Client: What is the target?

Consultant: An archaeal exosome protein, or possibly one domain of it. The site is a mostly helical surface mixing hydrophobic and charged side chains.

Client: Here is the target sequence: MGVHHLTWRVTASGLEDEILIARAISELIGSDELVEIEKTTSYYGSPIHLINATTKKNKLAIKSLAKLGNTNLDILISSLDERLDENNTLHFRIGLDELIRGDIVIVSSKDKSVKGQTKLEVYPGQSPMEEARSILKQAKVDIV

And the starting antibody Fv: VH: QVQLVQSGAELKKPGASVKLSCKASGYTFTSYFISWVKQATGQGLEWIGEIYPASGYPYYNEKFKGRATLTADKSTSTAYMELRSLRSEDSAVYFCARVTGFKYMDIWGTGTTVTVSS VL: DIQMTQSPSSLSASVGDRVTITCKASDHVSYNVAWYQQKPGQAPRLLISGTSKLETGVPSRFSGSGTGKDYTLTISSLQPEDFATYYCQQSDLGQWTFGGGTKVEIK

Consultant: Numbering is sequential along each chain. Binder residues carry VH or VL, and unlabelled ones are the target's. Every effect rests on how a model rates a predicted interface, so structures and outcomes alike are computed, not measured. Each trial is compared with the parent, the best design so far.

Client: What happens with VH Y57N/F102R/Y104N?

Consultant: VH Y57 rests on L20 and I100, VH F102 lies against A22, R23 and S26, and VH Y104 grazes D32. The variant scores far below the parent, with no reliable pose. Losing three aromatic rings probably removes too much packing, and the new arginine may repel R23.

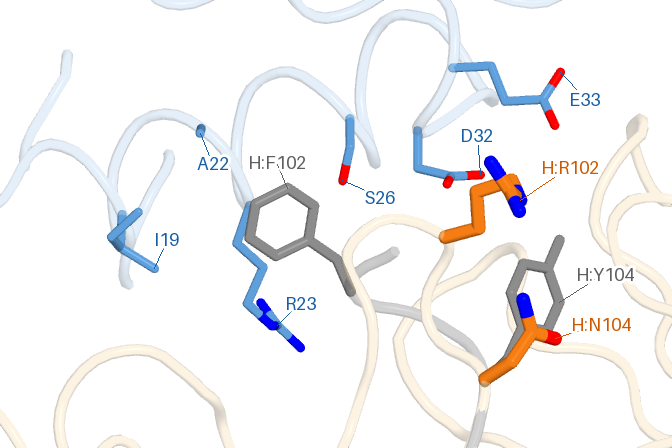
VH F102R/Y104N near R23, S26 and D32, with old side chains gray, new ones orange and target residues blue. Only one of the repeated predictions is pictured each time, with dashes for its possible hydrogen bonds; the text goes by what most predictions agree on, which may be fewer bonds.

Client: And VH E50Y/Y52T with VL G94K?

Consultant: VH E50 forms a salt bridge with R23, VH Y52 covers D17, I19 and L20, and the VL G94 backbone hydrogen-bonds to E27. The predicted loss is large, and the binding mode becomes uncertain. Giving up both R23's charge partner and a ring over hydrophobic residues is a plausible cause.

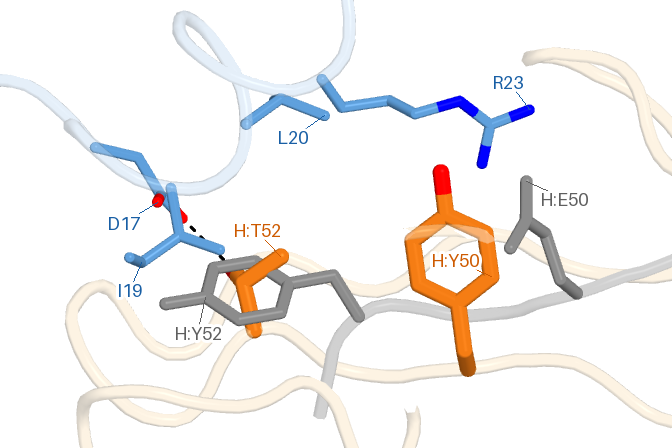
VH E50Y/Y52T with D17, I19, L20 and R23.

Client: What about VL V29S?

Consultant: This CDR-L1 valine has no consistent target contact. The predicted effect is positive, so the variant becomes the parent. Serine makes no steady contact either, but VH F102 now reaches I19, VL H28 packs against K63, and VL D92 sits near the like-charged E27. The benefit may be indirect, through a shift in the loop.

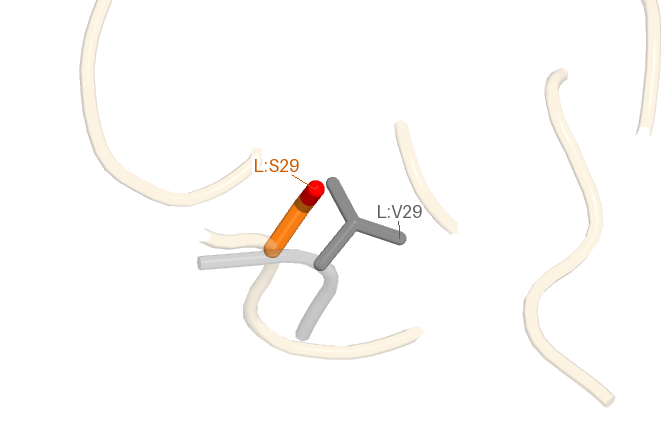
VL V29S, with no target residue close enough to draw.

Client: How does VH Y52N/S55T with VL L93K fare?

Consultant: VH Y52 covers D17, I19 and L20, while VH S55 skims D17 and L20. VL L93 leans on K67 and bonds to E27 through its backbone. Predicted affinity decreases sharply, and no dependable pose emerges. Asparagine likely covers the hydrophobic patch poorly, and lysine would put positive charge beside K67.

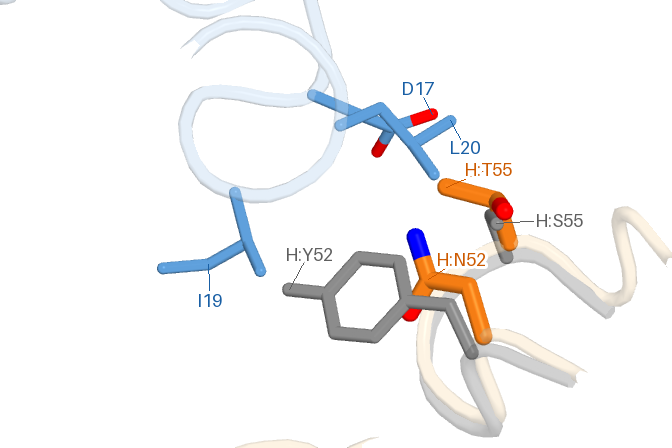
VH Y52N/S55T with D17, I19 and L20.

Client: What of VH G101D with VL D92A/L93N?

Consultant: VH G101 brushes D32. VL D92 sits near E27 and pairs with K67, against which VL L93 also packs. The combination is predicted to diminish binding greatly, leaving the contacts unclear. It may suffer from weakening both holds on K67 while bringing an acid toward D32.

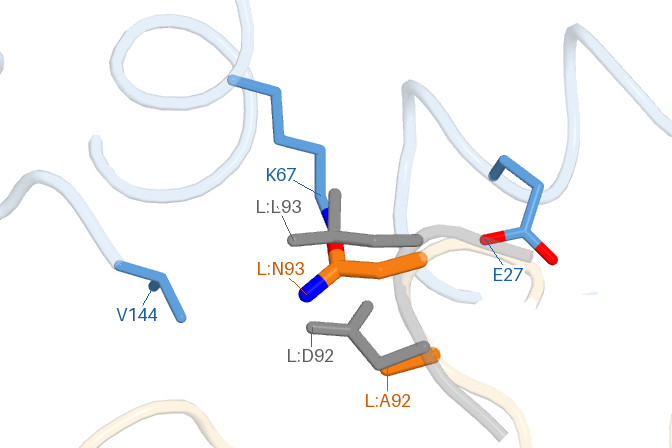
VL D92A/L93N with E27, K67 and V144.

Client: Suppose the swaps are VH Y52H/F102Y and VL L93V.

Consultant: VH Y52 lies over D17, I19 and L20, VH F102 over I19, A22 and R23, and VL L93 meets E27 and K67. The predicted effect is strongly negative, with no trustworthy pose. The swaps look conservative, but smaller or more polar side chains at three packing positions may together spoil the fit.

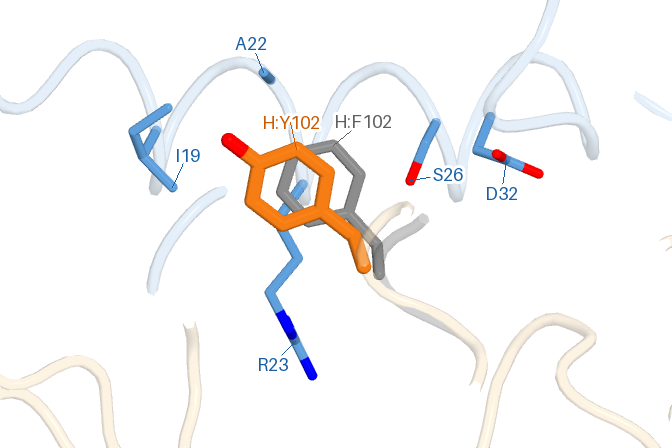
VH F102Y with I19, A22, R23 and S26.

Client: And VH Y59F/F102H/Y104Q?

Consultant: VH Y59 touches L20 and R23 and hydrogen-bonds to the I100 backbone. VH F102 contacts I19, A22 and R23, and VH Y104 just reaches D32. This scores far below the parent and finds no settled placement. Phenylalanine lacks the hydroxyl that probably makes the I100 bond, and histidine offers less hydrophobic surface, though neither swap is isolated.

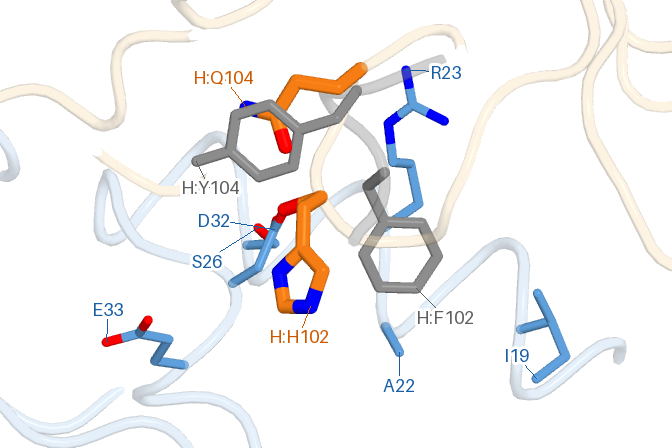
VH F102H/Y104Q with I19, R23, S26 and D32.

Client: How about VH G101H/K103P with VL H28D?

Consultant: VH G101 lightly meets D32, VH K103 forms a salt bridge with E27, and VL H28 packs against and hydrogen-bonds to K63. A large predicted loss follows, with the pose in doubt. Proline cannot keep the salt bridge, and replacing glycine as well may distort CDR-H3.

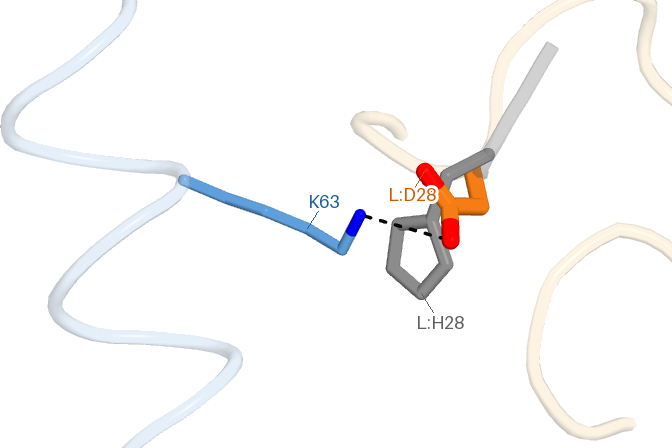
VL H28D beside K63.

Client: What does VH S55N do?

Consultant: That CDR-H2 serine only grazes D17 and L20. Predicted affinity decreases steeply, and the complex has no reliable arrangement. Such light contacts do not explain it. Perhaps the position has little room, or serine supports the loop's shape.

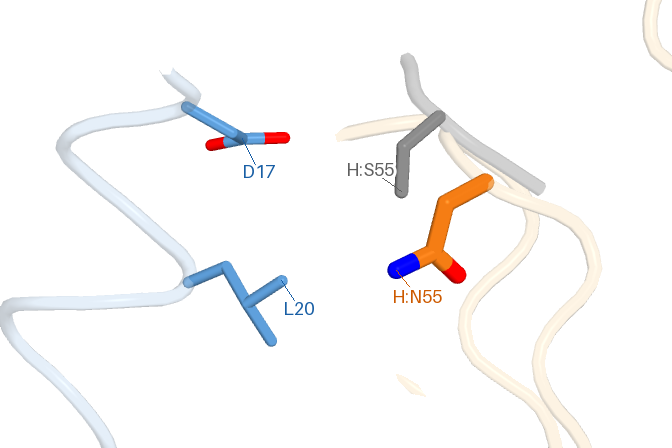
VH S55N with D17 and L20.

Client: What about VH A54G/K103D with VL G94R?

Consultant: VH A54 has no stable contact, while the VH K103 side chain and VL G94 backbone both engage E27. The variant scores far below the parent, without a convincing pose. Aspartate probably turns attraction to E27 into repulsion, and the arginine may sit badly near R23.

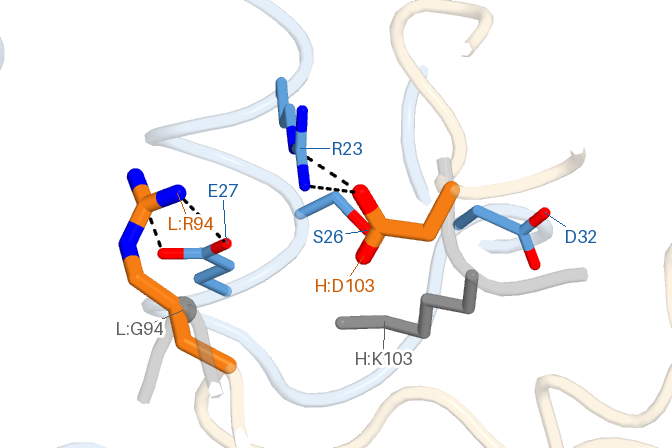
VH K103D and VL G94R with R23, S26, E27 and D32.

Client: And VH K103R with VL H28I/G94Y?

Consultant: VH K103 pairs with E27, VL H28 contacts K63, and the VL G94 backbone bonds to E27. These swaps are predicted to boost binding, and all carry forward. VH R103 bridges E27 and D32 and hydrogen-bonds to S26. VL I28 packs against K63, and VL Y94 spreads over R23, E27, I100 and G102. VH Y59 loses R23, and VH F102 loses I19. Arginine's broader charged group and a ring where there was no side chain likely outweigh those losses, but the credit cannot be divided.

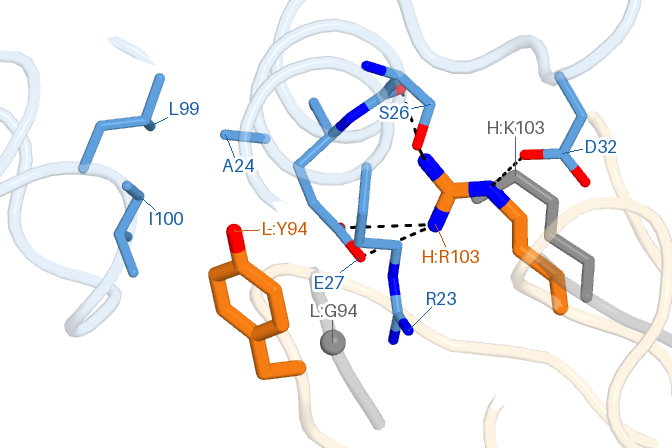
VH K103R and VL G94Y with R23, S26, E27, D32 and I100.

Client: What happens with VL D92F?

Consultant: The aspartate pairs with K67 but lies near the acidic E27. The variant scores level with the parent, which stays. Phenylalanine packs against K67, VL L93 gains I104, and VH F33 loses R23. New packing and relief from repulsion may roughly offset the lost salt bridge.

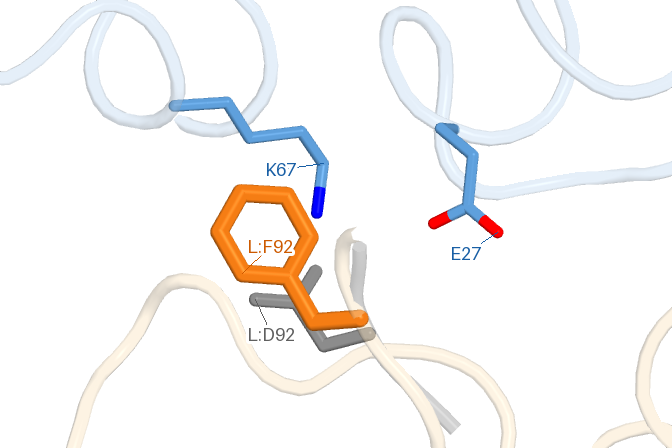
VL D92F with E27 and K67.

Client: How does VL S29Q/Y31D/D92F compare?

Consultant: VL S29 has no regular contact, VL Y31 rests on L60 and K63, and VL D92 pairs with K67 near E27. Predicted affinity increases, making this the parent. VL Q29 hydrogen-bonds to the backbones of A66 and K67, VL D31 takes over the K67 salt bridge, and VL F92 packs against that lysine. VL L93 adds G102 and I104. Since VL D92F alone is neutral, the gain probably needs one or both CDR-L1 swaps, which give K67 polar partners.

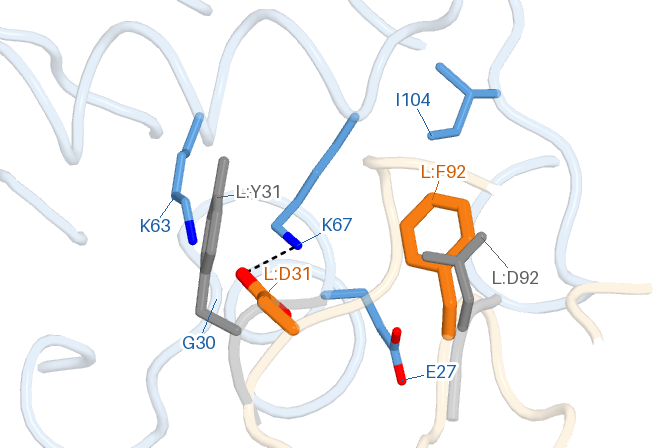
VL Y31D/D92F with E27, K63 and K67.

Client: What of VH F102Y with VL Q95R/W96R?

Consultant: VH F102 now touches I19, A22, R23, S26 and D32. VL Q95 has no lasting contact, and VL W96 skims R23. The result is a predicted loss. The tyrosine keeps most contacts but drops I19, VL R95 brushes R101 and G102, and VL R96 sits close to R23. VL Y94 gains A24, but VL I28 loses D142 and VL Q29 loosens its hold on K67. Repulsion between arginines is a likely contributor.

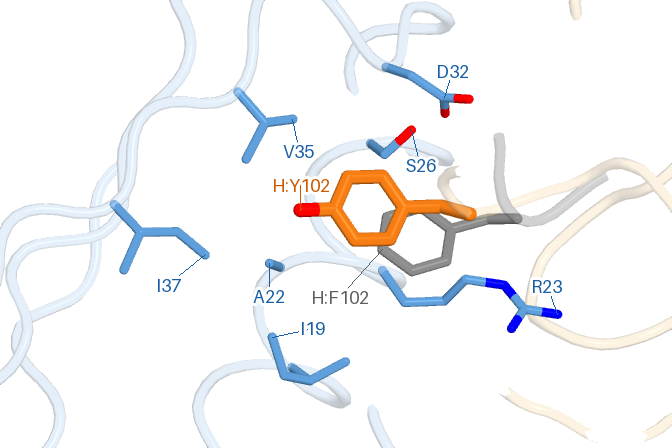
VH F102Y with I19, A22, R23, S26 and D32.

Client: And VL F92Y?

Consultant: The phenylalanine packs against K67. The predicted effect is negative. Tyrosine keeps that packing, adds E27 and hydrogen-bonds to the K67 backbone, so the contacts do not account for the loss. Partly burying its hydroxyl might cost more than the bond returns.

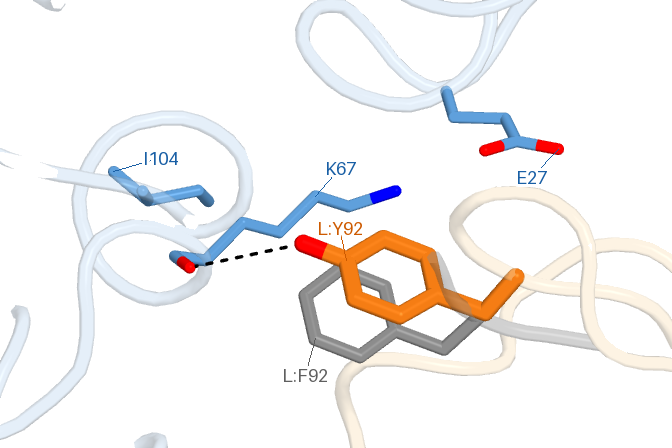
VL F92Y with E27, K67 and I104.

Client: What about VH R103K with VL Q29I/Y94R?

Consultant: VH R103 bonds to the S26 backbone and lies against E27. VL Q29 bonds to A66 and K67, and VL Y94 covers R23, E27, I100 and G102. The variant scores far below the parent, with no dependable pose. Isoleucine cannot make side-chain hydrogen bonds, and arginine trades a well-packed ring for charge near R23. Earlier parents tolerate VH K103, so the VL swaps seem likelier causes.

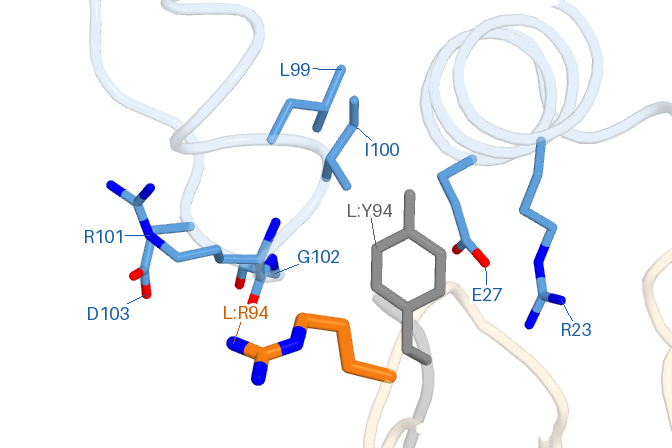
VL Y94R with R23, E27, I100 and R101.

Client: Which design is best overall?

Consultant: The one carrying VH K103R and VL H28I/V29Q/Y31D/D92F/G94Y relative to the start. It scores far above the starting design, and its predicted interface is confident.

Its sequence is: VH: QVQLVQSGAELKKPGASVKLSCKASGYTFTSYFISWVKQATGQGLEWIGEIYPASGYPYYNEKFKGRATLTADKSTSTAYMELRSLRSEDSAVYFCARVTGFRYMDIWGTGTTVTVSS VL: DIQMTQSPSSLSASVGDRVTITCKASDIQSDNVAWYQQKPGQAPRLLISGTSKLETGVPSRFSGSGTGKDYTLTISSLQPEDFATYYCQQSFLYQWTFGGGTKVEIK

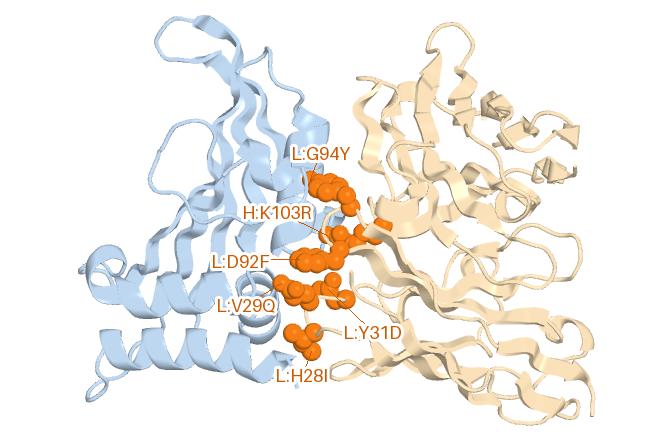
The final complex, with the target pale blue, the binder pale orange and changed side chains as orange spheres.

Client: So what does this target want from a binder?

Consultant: The predictions favor aromatic cover for I19, L20 and I100, supplied by VH F33, Y52, Y57 and F102, with VH Y59 bonding to the I100 backbone. They favor an acid at VH 50 for R23, a base at VH 103 near S26 and E27, and tyrosine at VL 94 spanning R23 to G102. Around K67, the best design has glutamine at VL 29 for hydrogen bonds, aspartate at VL 31 for charge and phenylalanine at VL 92 for packing, while VL L93 reaches G102 and I104.

They disfavor stripping the VH rings, removing the charge partners of R23 or E27, and placing positive side chains at VL 93 to 96, although that evidence comes from combined swaps. The two to avoid on direct comparison are VH S55N, a large predicted loss from a barely contacting position, and VL F92Y, which scores below its parent despite an extra hydrogen bond.